Mutations in a minibinder against a VCBS repeat-containing protein

The target is a VCBS repeat-containing protein from Sphingomonadales, or possibly one domain of it.

Target sequence: MIATMVLALFGQAASAPAQLPHGVLYDYYEAAQMCDGMGALGELTIYPEFAQLVDLNGDGVPDVIVDYAGLSCSGGASLYAAGSSGYPLKIYLGGATELEPAYETAVRGWSLLDTPDGPALELVTAGGSACGTANRSQSCSFQLSWYRNGFMEGPRRAAR

Starting binder sequence: NPEFEELAKRFPETVEELNEKPGDPETPPEELYGLVAELVEIVAEAKEEAGDSKRERNLATVFQQFAIQLAQRVAIRNQ

Predicted starting complex, target first:
Amino acid sequence: MIATMVLALFGQAASAPAQLPHGVLYDYYEAAQMCDGMGALGELTIYPEFAQLVDLNGDGVPDVIVDYAGLSCSGGASLYAAGSSGYPLKIYLGGATELEPAYETAVRGWSLLDTPDGPALELVTAGGSACGTANRSQSCSFQLSWYRNGFMEGPRRAAR
Amino acid sequence: NPEFEELAKRFPETVEELNEKPGDPETPPEELYGLVAELVEIVAEAKEEAGDSKRERNLATVFQQFAIQLAQRVAIRNQ
């Protein structure tokens, strides 16, 4: 199935370089290494939501959003979580050769937004004084968008 | 398991070739087809060789899911 679909779609060689960011493979290996630590119990499942392709900086090359909430290891219910802050979220620019992500934080949730200036993310994070909530359990949210040479965080507000 | 370890070495080598070839306009589609087929075969063999080792099964899962990602990225590049 996948090999047939890929070959049928892969006919034009004039497009921008299609390299996956180097750090994404390390995230996949990290998932397995962490689950191996569960010993005899640790069976790894990787869901489609773990790595999602989106052109976030408008250059025509898909970028990669890596969300650790898309991982599961049997016997390790909280293995991939960043405590009460949610799960690591990493963004790698398509074509990047450096190992570090272009953006990294812990989120309780996120969604993709269409804006007049292109795609952006709405990030939901732990609460507190950063967005005027009474405590950590009342989350903050903010937009993340590409501007010139990097991601910019919009104002934080109490999440709904 | 030396057979699994050989597959674990071949996987990133094949990934690197498939990452590089789509950018070369002279790369024929048949060559890209061959590289994708090689990835699929490495994944299938890794799952078979991993039989009773959870570490190796988890790594084979990584190989499978990363190969799917790479194939999707390769398919999208024509936009």

Every structure and every effect on binding described here is computed, not measured.

The first mutant carries P22R, in helix 1 of the binder, where the proline has no steady contact with the target. It is predicted to fall far short of the running best, for now the starting design. The model cannot place it on the target with confidence, so there are no new contacts to read. A long, charged side chain may be unwelcome here, but the old contacts do not explain the result.

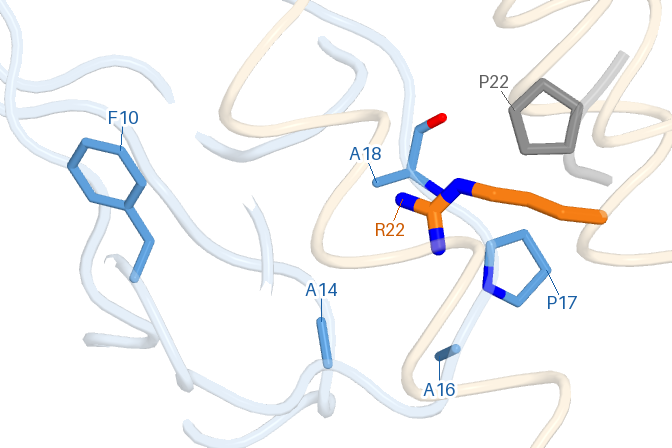
P22R near target A16, P17 and A18, with the old side chain in gray, the new one in orange and target residues in blue. Dashes in these pictures mark polar contacts in a single prediction; a bond that most other predictions lack is treated as absent in the text.

R57W, in helix 3, replaces an arginine that forms a salt bridge with target E43. Carrying it, the binder is predicted to bind far worse than the running best, and its position on the target becomes uncertain. Tryptophan cannot pair with the glutamate's charge, and its large, rigid ring may be a poor fit for this polar spot.

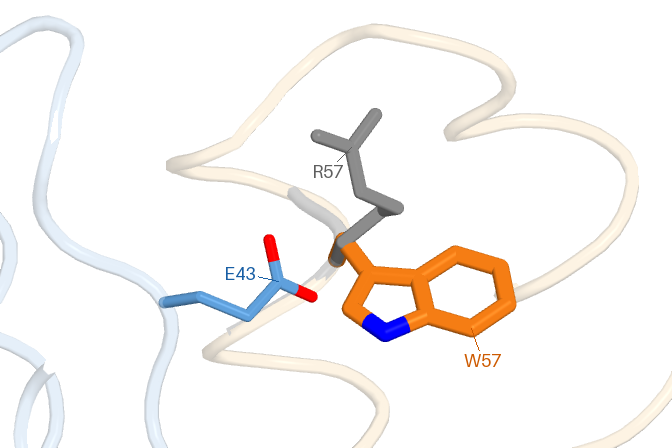
R57W beside target E43.

N58D alters a helix 3 asparagine that hydrogen bonds to target D36 and to the backbone of target G42 and L44, while resting against L44. Against the running best, it is predicted to leave a much poorer binder, with no reliable bound structure. The likely reason is that aspartate keeps the shape of asparagine but loses its hydrogen bond donor, and brings a negative charge next to target D36.

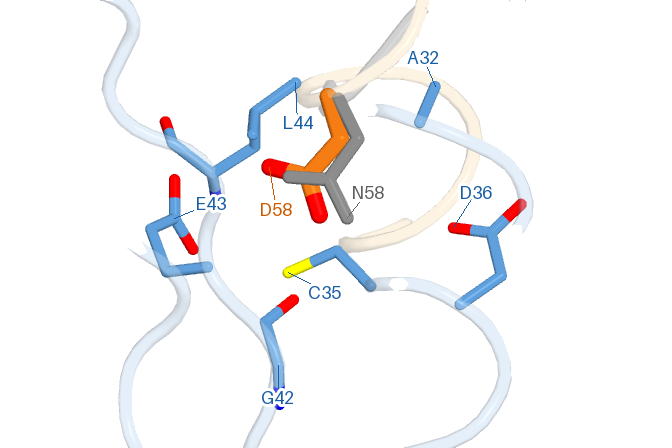
N58D among target D36, G42, E43 and L44.

The next mutant pairs P29M with K54M. Binder P29, in helix 2, makes no lasting target contact, while K54, in helix 3, lies against target A40 and G42. The thing to know about this pair is that it greatly weakens the predicted interaction. No dependable pose emerges. Losing the lysine's charge or the proline's hold on the backbone could each matter, and the two cannot be separated.

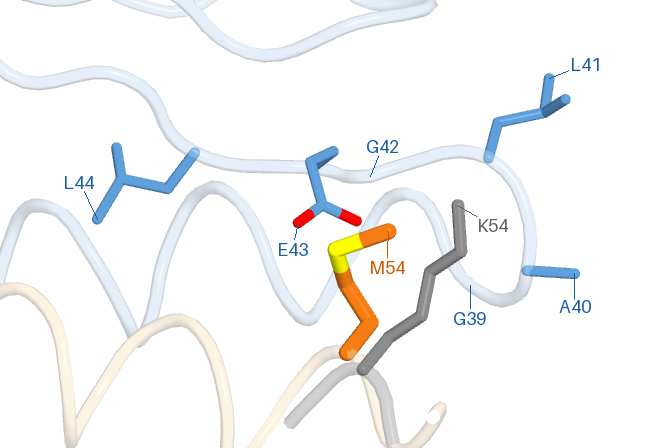
K54M beside target G39, A40 and G42.

N19L replaces a helix 1 asparagine that touches target Q19 and hydrogen bonds to the backbone of target L20. After this mutation, the computed affinity is far lower, and the binder has no convincing placement. A leucine side chain cannot form hydrogen bonds, which suggests that the polar link helps hold helix 1 to this target loop.

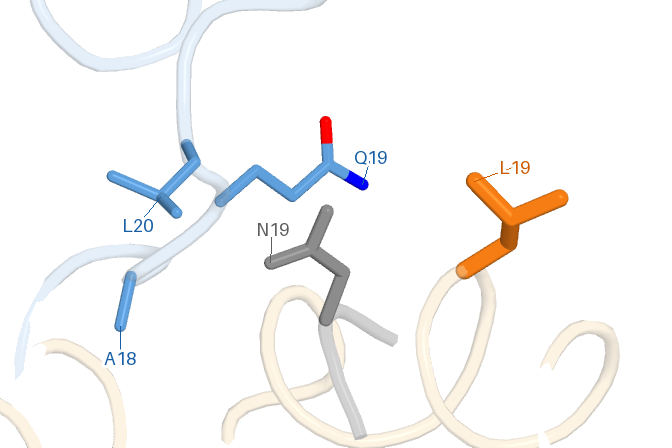
N19L beside target A18, Q19 and L20.

Y33D and L59K come together. Binder Y33, in helix 2, has no stable target partner, and L59, in helix 3, sits against target Y29. This mutant underperforms the running best by a wide margin in predicted binding, and its docking is unresolved. Both mutations put a charge in place of a largely nonpolar side chain, which could disturb either the binder's fold or its packing against target Y29.

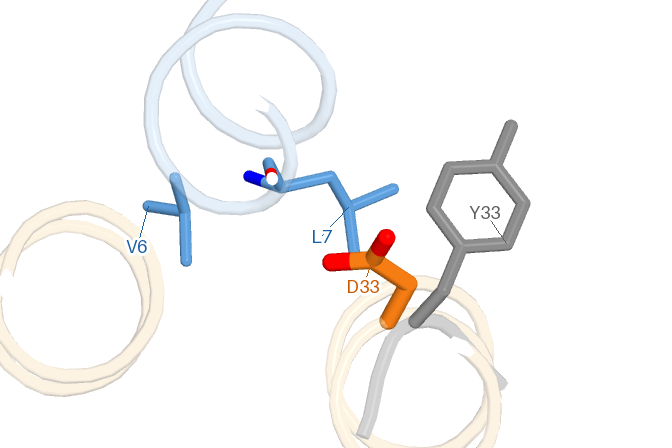
Y33D with target V6 and L7.

P12F changes a helix 1 proline that only grazes target Y29. With phenylalanine there, the binder is expected to bind worse than the running best. The model offers no trustworthy complex, and so faint an original contact does not explain the loss.

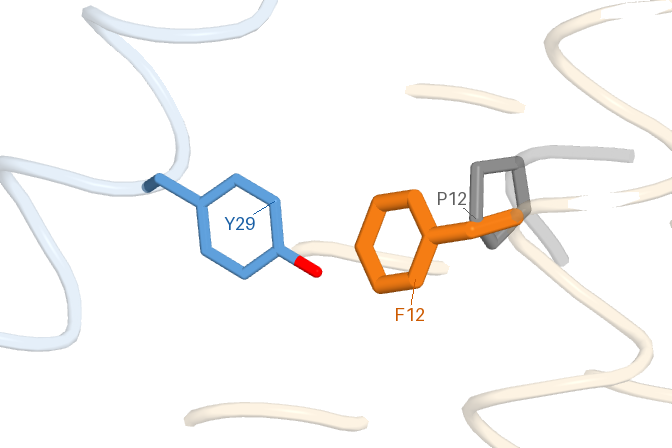
P12F near target Y29.

R55D reverses the charge of a helix 3 residue that lies against target D36. Compared with the running best, it is predicted to make a far poorer binder, one that cannot be placed reliably. Repulsion between the new aspartate and target D36 is a plausible cause, as it is for N58D.

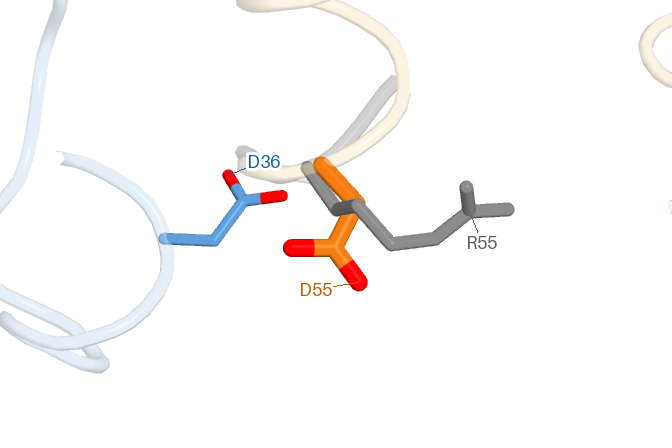
R55D beside target D36.

Q69L, also in helix 3, replaces a glutamine that touches target A51 and hydrogen bonds to its backbone. The point to take from it is that it greatly strengthens the modelled interaction. The leucine gives up the hydrogen bond, keeps the contact with target A51, and reaches target L20, Y28 and L53. These residues form a largely hydrophobic pocket, where burying a nonpolar side chain probably pays better than burying an amide that must first shed its water. Q69L is carried forward, and this mutant replaces the starting design as the running best.

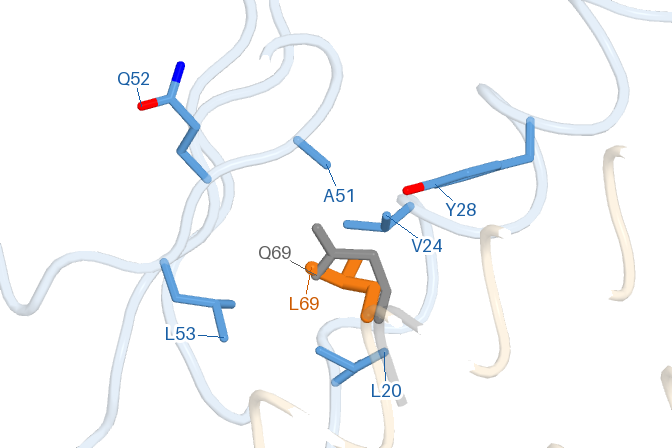
Q69L among target L20, Y28, A51 and L53.

Q64I and V74Q both fall in helix 3, where Q64 brushes target I2 and V74 rests on target L9. After these mutations, the predicted affinity is much lower, and the bound arrangement is uncertain. A polar glutamine may suit target L9 less well than valine does, though Q64I could also be responsible.

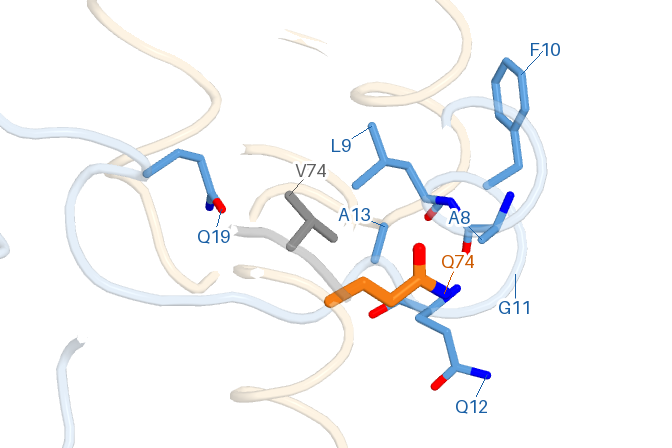
V74Q near target A8, L9 and F10.

The next mutant combines E16D with F66I. Binder E16, in helix 1, has no steady target contact, while F66, in helix 3, lies against target L20, V24, L25 and Y28. This binder outperforms the running best in predicted binding. Its D16 still has no steady partner, and I66 touches target L25, Y28 and Y29. The binder shifts on the target, bringing its V15 against target L25. The smaller isoleucine may let the helices settle more favorably, but its effect is not isolated from that of E16D. Both mutations join Q69L in the running best.

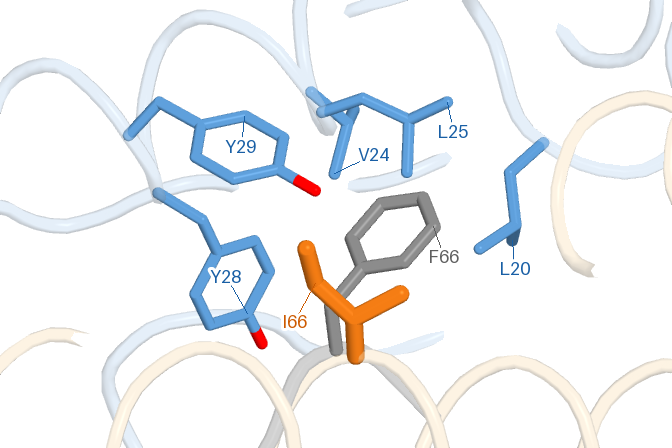
F66I among target L20, V24, L25, Y28 and Y29.

V15Y enlarges the helix 1 valine that now meets target L25. Carrying it, the binder is computed to bind far worse than the running best. The tyrosine finds no lasting target contact and the pose moves. Binder K54 loses its hydrogen bond to the backbone of target G39 and its contact with target G42, and binder I66 parts from target Y29. The ring is probably too large for the valine's space, so that a local misfit spreads across the interface.

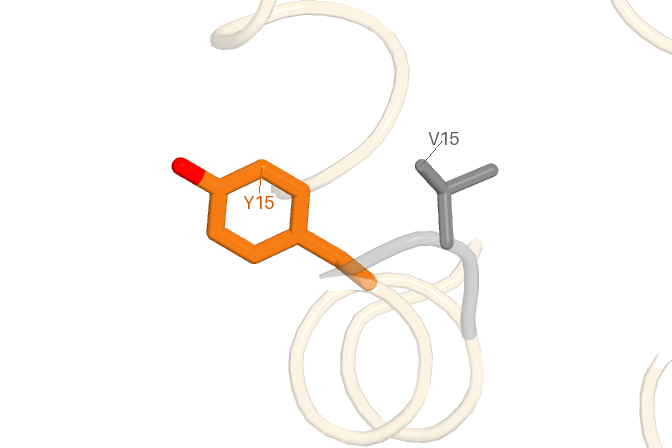
V15Y, showing the binder's old and new side chains.

P22L and Q65W are made together. Binder P22 only skims target A16, and Q65, in helix 3, sits against target Y28 and I46. Against the running best, the pair is predicted to give a better binder. Its L22 lightly touches target P17 and A18. W65 keeps the glutamine's partners, adds target P48, and hydrogen bonds to the backbone of target I46. As the pose shifts, binder N19 gains packing against target L20, while binder L69 leaves target Y28 and binder R73 leaves target Q19.

Tryptophan offers both a broad nonpolar face and a hydrogen bond donor, which would suit a surface of hydrophobic side chains and accessible backbone. That makes a plausible explanation, although a contribution from P22L cannot be excluded. Both mutations are carried forward.

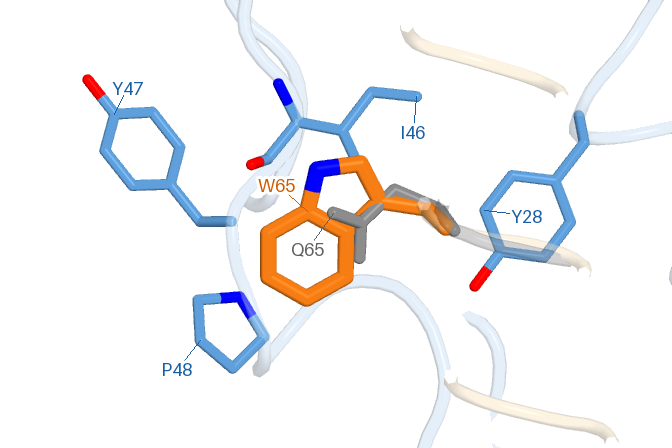
Q65W beside target Y28, I46, Y47 and P48.

G23M comes with L69Y. Binder G23, in helix 1, is in glancing contact with target P17, A18 and Q19, and L69 nestles among target L20, A51 and L53. What matters about this pair is that it sharply weakens the predicted interaction. The model settles on no clear pose. Tyrosine may be too large and polar for the pocket, or methionine may crowd the target loop, or both.

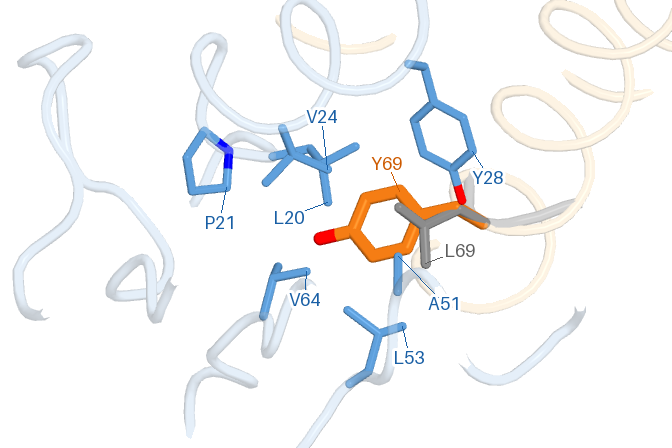
L69Y among target L20, Y28, A51 and L53.

Another mutant joins G23S, at the same lightly engaged glycine, to N58D, at the asparagine that hydrogen bonds to target D36 and the backbone of target G42 and L44. After these mutations, the expected affinity is far lower. The pose changes, leaving S23 without a steady contact and putting D58 against target Q52 and L53, with a hydrogen bond to the L53 backbone. Binder V15, N19 and I66 belong to the old binding face, where V15 loses its packing with target L25 and N19 with target L20; binder R73 also leaves target P62. Since N58D is also unfavorable alone, repulsion from target D36 is a likely cause, with the role of G23S unknown.

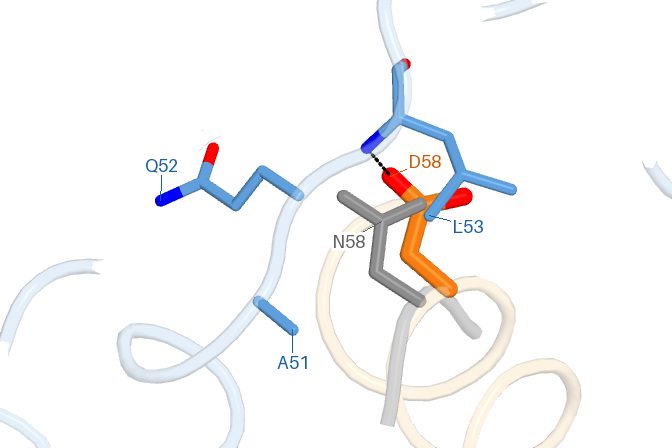
N58D with target A51, Q52 and L53.

R57K and L70M are conservative mutations in helix 3, where R57 forms its salt bridge with target E43 and L70 touches target L20. This mutant roughly matches the running best in predicted binding and is not kept. M70 still meets target L20, but K57 has no steady contact. Binder V15 also loses target L25, and binder K54 loses its packing with target A40 and G42. Unless methionine compensates, the salt bridge seems dispensable, so the result for R57W may owe more to the tryptophan than to the missing bridge.

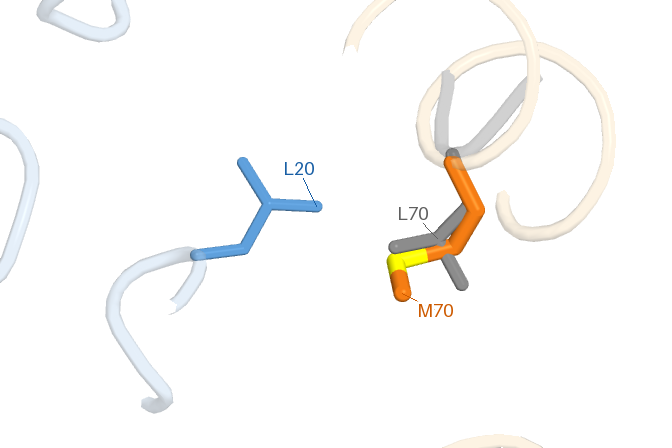
L70M beside target L20.

L70F and Q72N alter that same leucine next to target L20 and a helix 3 glutamine that just reaches target L53. Carrying both, the binder is predicted to bind much like the running best, which stays in place. F70 rests on target L20 and N72 remains at the fringe of target L53, while binder V15 loses target L25 and binder L69 loses target A51. Position 70 appears to accept hydrophobic side chains of several shapes.

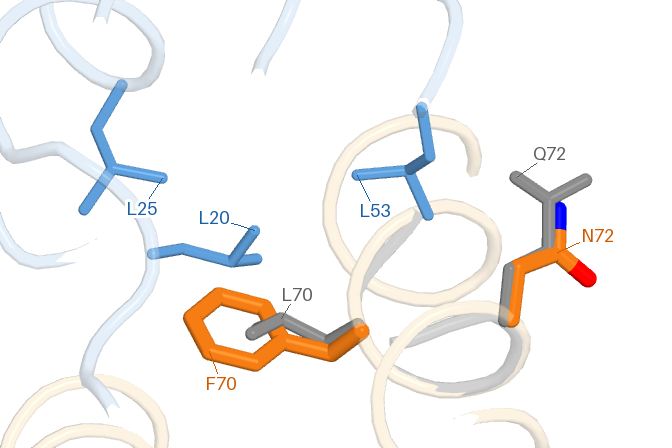
L70F and Q72N with target L20, L25 and L53.

P12W is paired with K54H. Binder P12 grazes target Y29, while K54 now forms a salt bridge with target D36, hydrogen bonds to the backbone of target G39, and lies against target A40 and G42. Against the running best, the pair is predicted to leave binding about unchanged, and it is not carried forward. W12 hardly engages target Y29. H54 lacks the salt bridge but keeps the hydrogen bond and touches target G39 and A40, which may be enough to hold that loop. Binder V62, F63 and I66 all lose contact with target Y29. The contacts do not explain why tryptophan is tolerated here when P12F is unfavorable in the starting design.

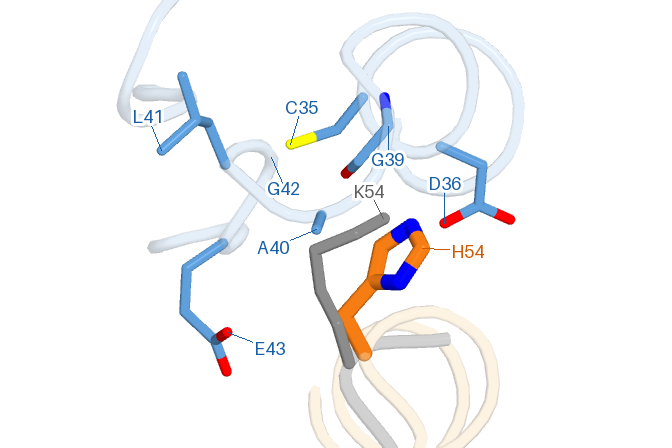
K54H beside target D36, G39, A40 and G42.

The best design overall carries E16D, P22L, Q65W, F66I and Q69L. It is predicted to bind far better than the starting design, and its interface is modelled with confidence.

Final binder sequence: NPEFEELAKRFPETVDELNEKLGDPETPPEELYGLVAELVEIVAEAKEEAGDSKRERNLATVFQWIAILLAQRVAIRNQ

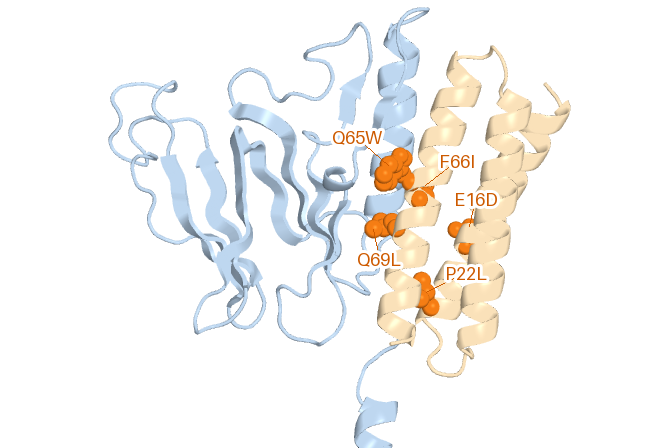
The whole final complex, with the target in pale blue, the binder in pale orange and the side chains that differ from the start as orange spheres.

The predictions favor a binder that lays the hydrophobic face of helix 3 across the target. The clearest preference is for leucine at binder position 69, among target L20, A51 and L53. Tryptophan at 65, against target Y28, I46 and P48, and isoleucine at 66, against target L25, Y28 and Y29, are also favored, though each is seen to help only alongside another mutation. Position 70 accepts leucine, methionine or phenylalanine. Binder L59, T61, V62, F63, R73 and I76 extend this surface, but none is tested alone.

Around that core, the predictions favor particular polar residues: asparagine at binder position 58 for target D36 and the nearby backbone, asparagine at 19 for the backbone of target L20, and arginine over aspartate at 55. Lysine or histidine appears to serve at 54, and arginine or lysine at 57. They argue against negative charge near target D36, against large rings at binder positions 15 and 57, and against arginine at 22. Less certainly, because the evidence comes from paired mutations, they also disfavor tyrosine at 69 and polar replacements for binder L59 and V74.